# Editing a minibinder against acidic phospholipase A2 VP7

The target is acidic phospholipase A2 VP7 from Daboia palaestinae.

Target sequence: HLTQFGDMINKKTGTFGLLSYVYYGCYCGLGGKGKPQDATDRCCFVHDCCYGTVNGCDPKLSTYSYSFQNGDIVCGDDDPCLRAVCECDRVAAICFGENMNTYDTKYMLHSLFDCMEESEKC

Starting binder sequence: MPTLKEIRKNQLKLLKHAKKTKDKEREKQYYTAFLVLTALAEEVAEHLAENGEEDEEEKEENKKEMKEINKLSRKHRKRIIKVLSQ

The predicted pose of the binder on its target:
Amino acid sequence: HLTQFGDMINKKTGTFGLLSYVYYGCYCGLGGKGKPQDATDRCCFVHDCCYGTVNGCDPKLSTYSYSFQNGDIVCGDDDPCLRAVCECDRVAAICFGENMNTYDTKYMLHSLFDCMEESEKC
Amino acid sequence: MPTLKEIRKNQLKLLKHAKKTKDKEREKQYYTAFLVLTALAEEVAEHLAENGEEDEEEKEENKKEMKEINKLSRKHRKRIIKVLSQ
Repeated sequence: HLTQFGDMINKKTGTFGLLSYVYYGCYCGLGGKGKPQDATDRCCFVHDCCYGTVNGCDPKLSTYSYSFQNGDIVCGDDDPCLRAVCECDRVAAICFGENMNTYDTKYMLHSLFDCMEESEKC
Repeated sequence: MPTLKEIRKNQLKLLKHAKKTKDKEREKQYYTAFLVLTALAEEVAEHLAENGEEDEEEKEENKKEMKEINKLSRKHRKRIIKVLSQ
């Protein structure tokens, strides 16, 4: 579920969760097109691709099982789809944390006004 | 992290484009983004209050920016509700 993803983002970045990433670059938040603009946007591109591999549940609305253990995110589902969604979100949250140093507000709202280059394929 | 000033600047950009566009779907997108930025501003303001790292000049500037963000939200609320309810 997107709220669970937001919790993971908070834990890994110490930021405001999903809201900081809703309209960032070409791939964060909105369904993406164009070329990823920076490392954070590439996290979102990979995350979008990861969601595209999920079948059998809704990656945005399905509630999965997860916990925080020693600062790590642990996915706990037996259902393959719920586990896959949780892993997509886990990887993205870690990626956001690793790339916070280059997060740049010039990419806020970028997807609403740009992203006209040829879309990168997964 | 975005500042309240950066958030307000982006909200003004969204309002400008929302007034210009004749595309109803684009207008909805701009106002949806406006509401998201309002929620983000509230979280930024709450974080600043909890963190206590602002000096007195920064506190005054942030209060001013948040007041302006709230004013924008109040001024445009009726139109935003109408557009997003269509």

All structures and effects on binding described here are computed, not measured.

## L14K and L40Q

The first mutant, L14K with L40Q, is predicted to be severely damaging. In the starting design, binder Leu14 on helix 1 rests against target Leu109, while binder Leu40 on helix 2 meets target Phe16 and Leu19. The mutant has no reliable placement on the target. A likely reason is that charged lysine and polar glutamine pay a price for leaving water, which these oily partners cannot repay. The starting design remains the incumbent, the best design so far.

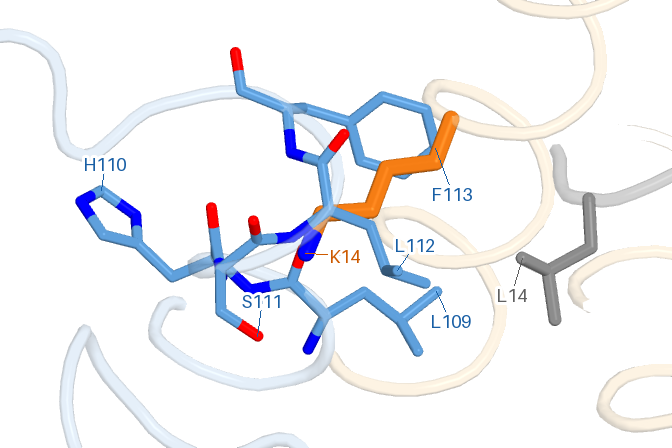
L14K overlaid on the incumbent's pose near target Leu109 and Phe113, with the old side chain gray, the new one orange and target residues blue. Each close-up shows one of several predicted models, with close polar atoms joined by dashes; the text counts only contacts that most of the models share.

## K13H, V36F and E43F

With K13H, V36F and E43F, the modelled interaction gets much weaker. Binder Lys13 originally lies against target Phe113, binder Val36 against target Val22 and Tyr23, and binder Glu43 against target Phe16 and Leu19. All three become rings, and no dependable complex emerges. Even a hydrophobic surface may lack room for rigid rings where a compact or flexible side chain fits.

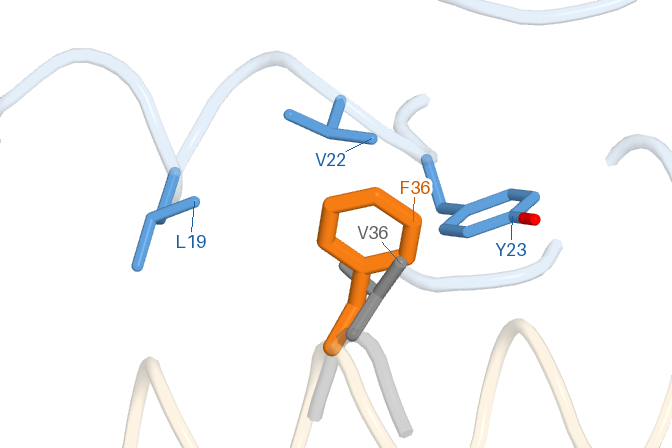
Binder edit V36F beside target Leu19, Val22 and Tyr23.

## N10Y, L14Y and H17L

Combining N10Y, L14Y and H17L is predicted to be highly damaging. The incumbent's Asn10 and Leu14 share target Leu109, and its His17 touches target Phe113. Two tyrosines could crowd that single leucine, though the mutant's position is too uncertain to confirm a clash.

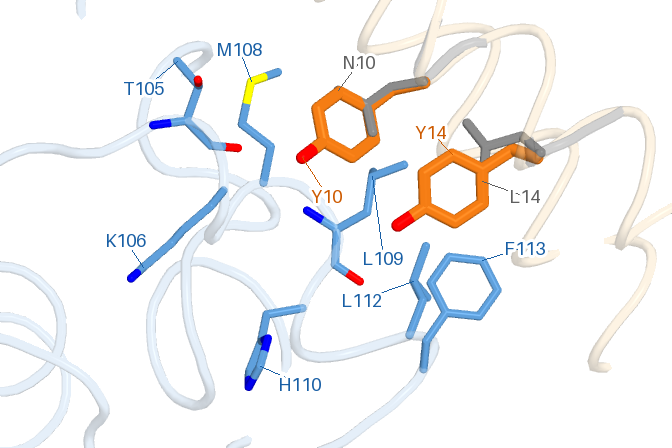
L14Y and N10Y superimposed on the incumbent's pose, near target Met108, Leu109 and Phe113.

## A33L, A39G and L40T

A33L, A39G and L40T make the modelled interaction far weaker. Before the edits, binder Ala33 sits against target Tyr23, binder Ala39 grazes target Leu19, and binder Leu40 covers target Phe16 and Leu19. Afterwards there is no convincing bound arrangement. Leucine may be too large at position 33, glycine may loosen helix 2, and threonine offers less hydrophobic surface.

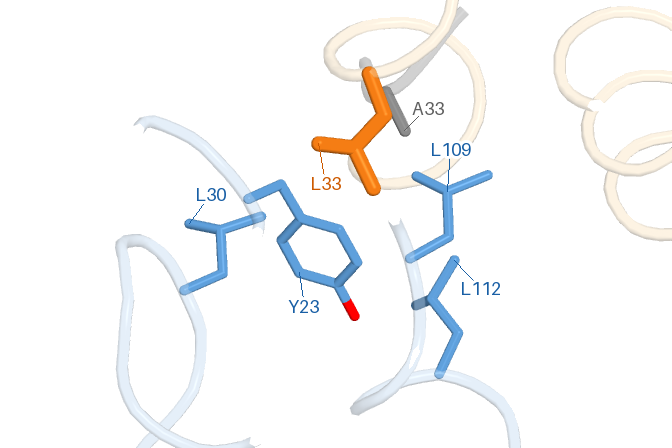
Binder edit A33L with target Tyr23, Leu30, Leu109 and Leu112.

## K13I and L37I

The pair K13I and L37I is predicted to be damaging. Binder Ile13 keeps the lysine's contact with target Phe113. On helix 2, however, binder Leu37 sits firmly against target Leu109, whereas its replacement only brushes target Met108 and Leu109. Isoleucine branches closer to the backbone than leucine, so it may fill this space less well despite their equal size. The edit at position 13 could also contribute.

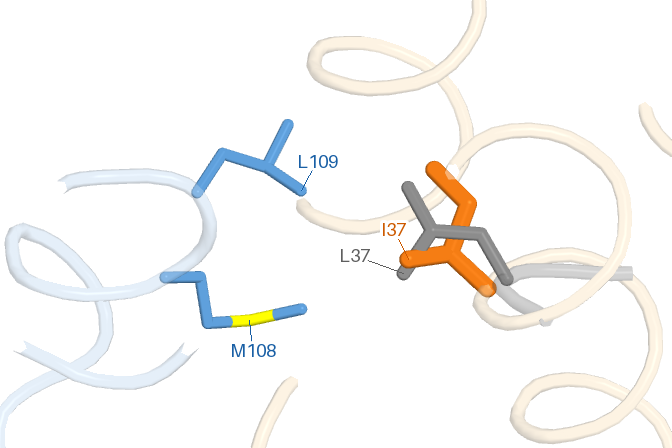
Binder edit L37I next to target Met108 and Leu109.

## H17K and M66R

The modelled interaction gets much weaker under H17K and M66R. The incumbent's His17 leans on target Phe113, while its Met66, on helix 3, has no lasting target contact. The mutant cannot be placed with confidence. Losing a ring beside the target's phenylalanine may matter, or the new arginine may disturb the binder's own fold.

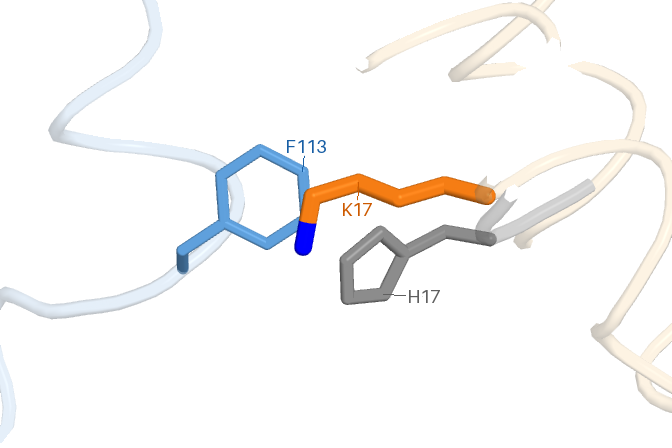
H17K laid over the incumbent's pose, beside target Phe113.

## A33D and V36S

Together, A33D and V36S are predicted to be strongly damaging. Binder Ala33 and Val36 lie about a helical turn apart and both touch target Tyr23, with the valine also reaching target Val22. The edits make this small nonpolar patch charged and polar, which plausibly explains why no well-defined complex remains.

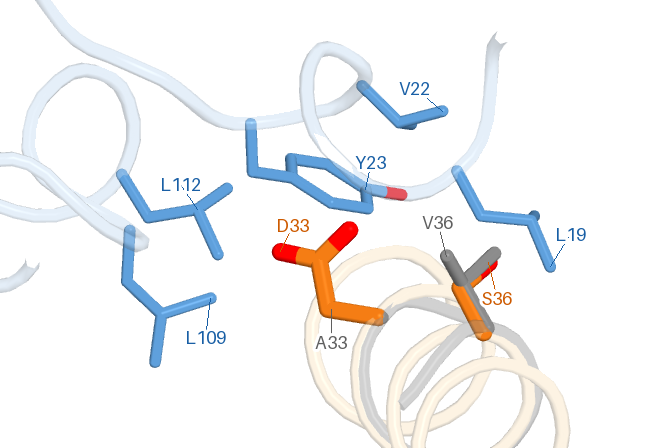
V36S and A33D overlaid on the incumbent's pose, with target Leu19, Val22 and Tyr23.

## L14F and L40F

Introducing L14F and L40F leaves the modelled interaction far weaker. The binder's leucines meet target Leu109 from position 14 and target Phe16 and Leu19 from position 40; the phenylalanines have no trustworthy contacts to compare. Since both sites stay hydrophobic, the result suggests that size and shape matter at one or both.

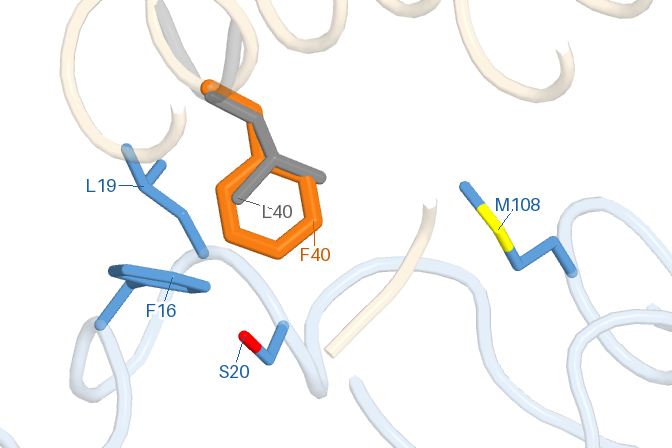
L40F set onto the incumbent's pose among target Phe16, Leu19, Ser20 and Met108.

## H17Y, R26T and A33G

The mutant carrying H17Y, R26T and A33G has a much weaker modelled interaction. In the incumbent, binder His17 touches target Phe113, binder Arg26 hydrogen-bonds to the backbone of target Leu112, and binder Ala33 meets target Tyr23. How the mutant would sit is unresolved. Tyrosine adds bulk, threonine is probably too short for that bond, and glycine removes a helix-favoring methyl group, so several causes are possible.

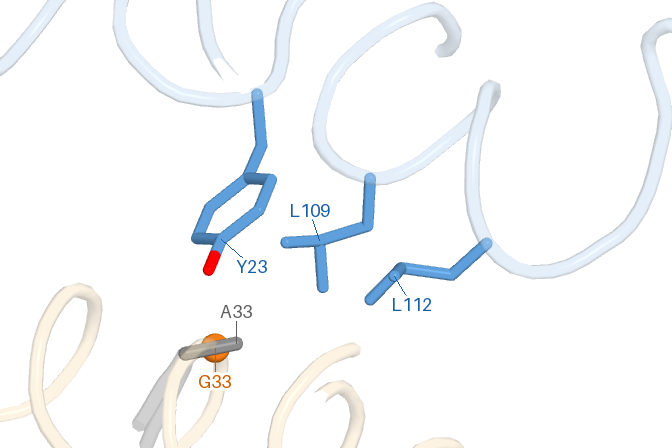
Binder edit A33G near target Tyr23, Leu109 and Leu112.

## H17P and E43G

H17P with E43G is predicted to be damaging. Binder Pro17 still touches target Phe113, but binder Gly43 loses the glutamate's contacts with target Phe16 and Leu19. Elsewhere, binder Asn10 gains target Met108 and binder Tyr30 gains target Leu112, while binder Pro2 leaves target Met108 and binder Lys13 leaves target Phe113. Proline and glycine both tend to destabilize helices, so this reshuffling may reflect a less favorable seating of the binder.

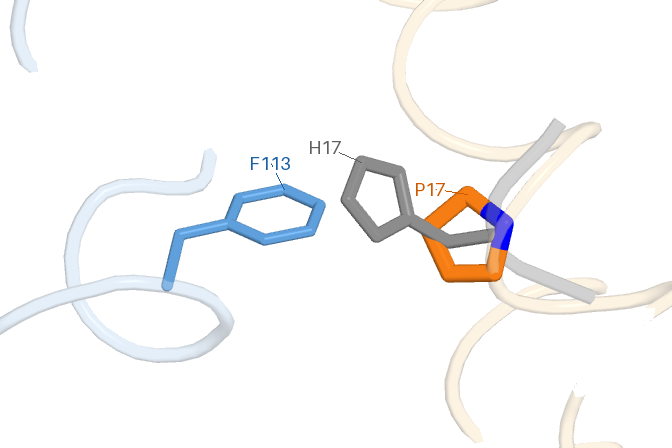
Binder edit H17P beside target Phe113.

## N10Q, A33I and L40M

After N10Q, A33I and L40M, the modelled interaction gets far weaker. The original residues touch target Leu109, Tyr23 and the Phe16–Leu19 pair, respectively, and the mutant finds no reliable orientation. Glutamine and methionine are fairly conservative replacements, which casts suspicion on the bulky isoleucine, although nothing here isolates it.

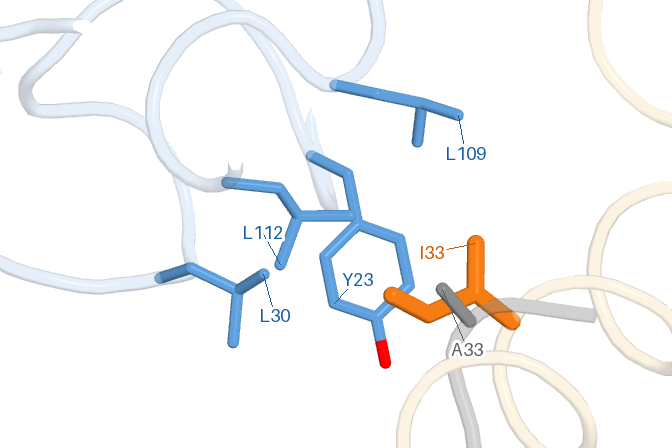
Binder edit A33I among target Tyr23, Leu30, Leu109 and Leu112.

## E6T and R26Y

Pairing E6T with R26Y is predicted to be damaging. Both edits replace hydrogen-bonding residues: binder Glu6 bonds to target Thr105, and binder Arg26 to the backbone of target Leu112. The replacements may lack the reach or geometry to do the same, but the mutant's placement is too doubtful to tell. The starting design is still the incumbent.

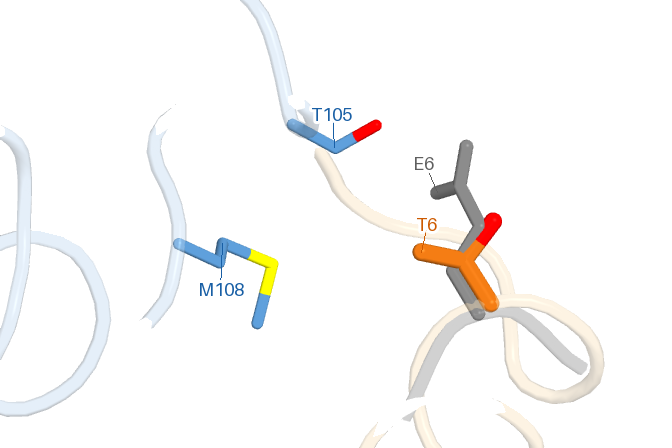
Binder edit E6T with target Thr105 and Met108.

## E6T, T32P and N51S

With E6T, T32P and N51S, the modelled interaction gets stronger. Binder Thr6 touches target Thr105 without the glutamate's hydrogen bond. On helix 2, binder Pro32 only skims target Tyr23, as the threonine does, and position 51 has no persistent target contact before or after. Binder Arg26 also loses its bond to target Leu112.

These contacts do not explain the gain. Proline might adjust the shape of helix 2, but that is conjecture. All three edits carry forward into the new incumbent.

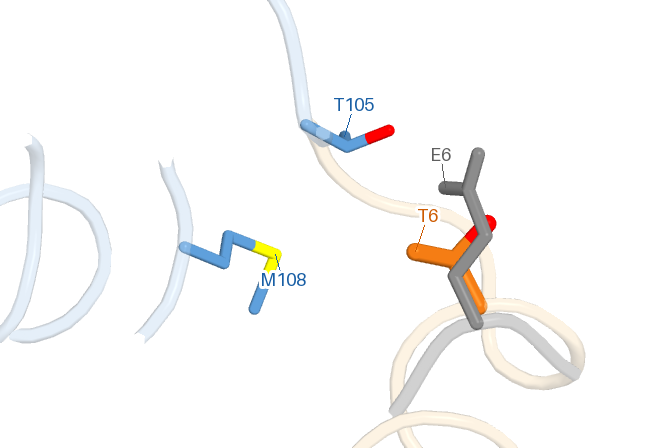
Binder edit E6T alongside target Thr105 and Met108.

## P2Y, A33Y and E43L

Adding P2Y, A33Y and E43L is predicted to be severely damaging. The incumbent's Pro2, in the opening loop, touches target Met108; its Ala33 meets target Tyr23, and its Glu43 meets target Leu19. No credible complex survives the edits. Tyrosine may overfill the alanine's space, while replacing proline could let the loop move more freely.

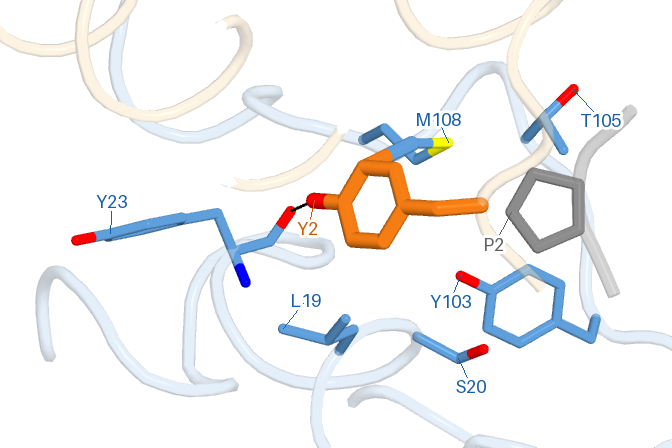
Binder edit P2Y with target residues including Tyr23, Thr105 and Met108.

## L14N, Y30S and L40A

A far weaker modelled interaction follows from L14N, Y30S and L40A. In the incumbent, binder Leu14 bridges target Leu109 and Phe113, binder Tyr30 also meets target Phe113, and binder Leu40 rests on target Leu19. Smaller or more polar replacements strip nonpolar surface from both helices, probably the reason the mutant has no clear seat on the target.

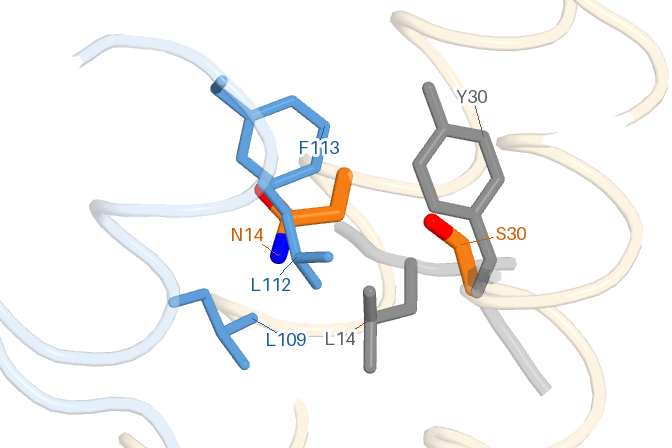
L14N and Y30S superimposed on the incumbent's pose, near target Leu109, Leu112 and Phe113.

## T6E and N10L

The combination of T6E and N10L is predicted to be advantageous. Returning binder position 6 to glutamate restores the hydrogen bond to target Thr105. One turn along helix 1, binder Leu10 reaches both target Met108 and Leu109, where asparagine touches only the latter. Leucine seems a better match for these nonpolar neighbors, though its contribution cannot be separated from the restored bond. This mutant becomes the incumbent, retaining T32P and N51S.

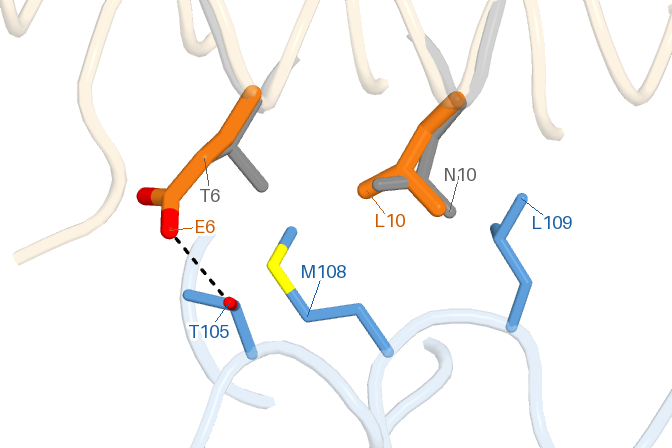
Binder edits N10L and T6E with target Thr105, Met108 and Leu109.

## Y30L, P32I and L40K

Y30L, P32I and L40K make the modelled interaction much weaker. The incumbent's Tyr30 lies against target Phe113, its Pro32 grazes target Tyr23, and its Leu40 contacts target Phe16 and Leu19. The mutant's arrangement is uncertain. A charge at position 40 is probably costly beside those hydrophobic residues, and losing the aromatic ring or the proline may add to the harm.

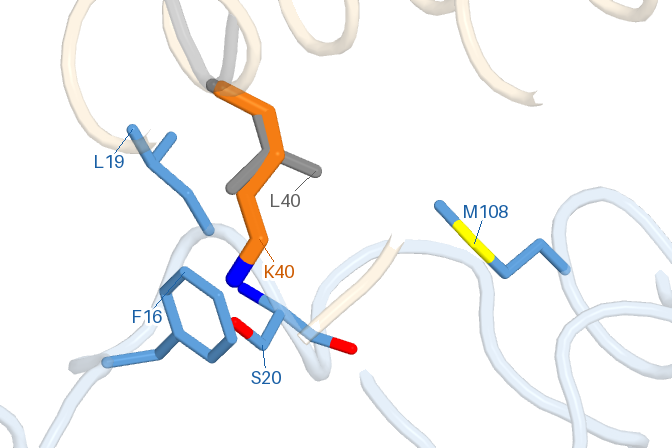
L40K overlaid on the incumbent's pose, near target Phe16, Leu19, Ser20 and Met108.

## T38S and D55T

T38S and D55T are predicted to be tolerated, leaving the modelled interaction about the same. Neither binder position 38, in helix 2, nor 55, in a loop, keeps up a target contact with either side chain, which fits the neutral result. The edits are not carried forward.

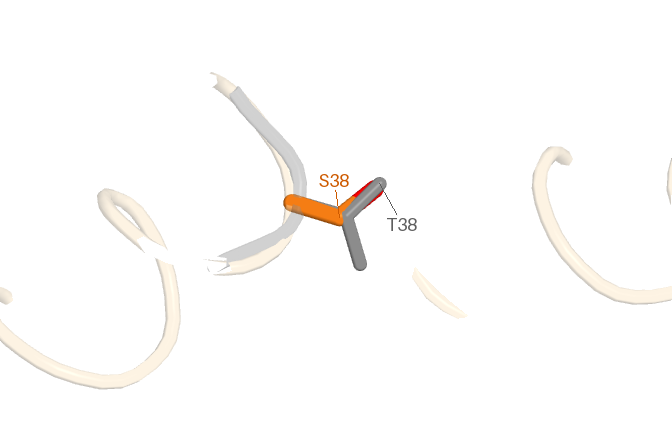
Binder edit T38S, with no target residue near enough to be drawn.

## The design with N10L, T32P and N51S

The best design overall is the incumbent produced by T6E and N10L. It differs from the start by N10L, T32P and N51S. Its modelled interaction is much stronger than the starting design's, and its interface is predicted with confidence.

Final binder sequence: MPTLKEIRKLQLKLLKHAKKTKDKEREKQYYPAFLVLTALAEEVAEHLAESGEEDEEEKEENKKEMKEINKLSRKHRKRIIKVLSQ

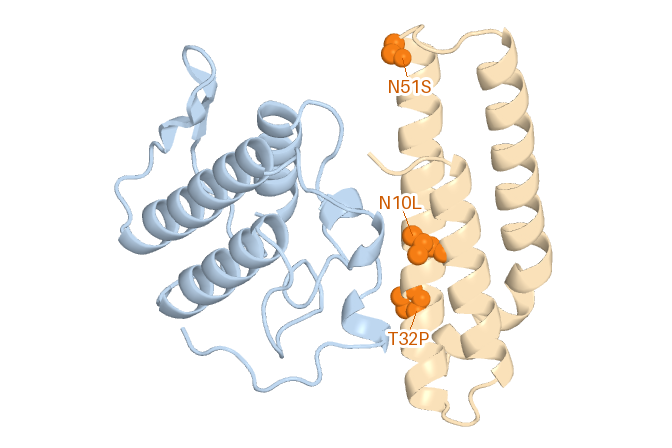
The whole final complex, with the target pale blue, the binder pale orange and the side chains changed by N10L, T32P and N51S as orange spheres.

## What this target wants from a binder

The predictions favor a closely fitted, mostly nonpolar face built from two helices. On helix 1, binder Leu10 and Leu14 cover target Met108, Leu109 and Phe113, while binder Glu6 supplies a hydrogen bond to target Thr105. Binder Lys13, His17 and Tyr30 gather around target Phe113, offering a long carbon chain and two rings.

On helix 2, the favored pattern is small binder Ala33 against target Tyr23, compact binder Val36 against target Val22 and Tyr23, and binder Leu37 against target Leu109. Binder Leu40 covers target Phe16 and Leu19, helped by the binder's Glu43, Val44, Met1 and Pro2. Binder Pro32 and Ser51 accompany a predicted gain, but their roles are unexplained.

The predictions argue against putting charged or polar groups into the hydrophobic center, swapping its aliphatic side chains for large rings, or trimming them away. Every mutant that changes binder Leu14, Ala33 or Leu40 has a far weaker modelled interaction, even when the replacement is hydrophobic. Those edits always come with others, so individual blame is uncertain, but the best-supported choice is leucine at 14 and 40 and alanine at 33.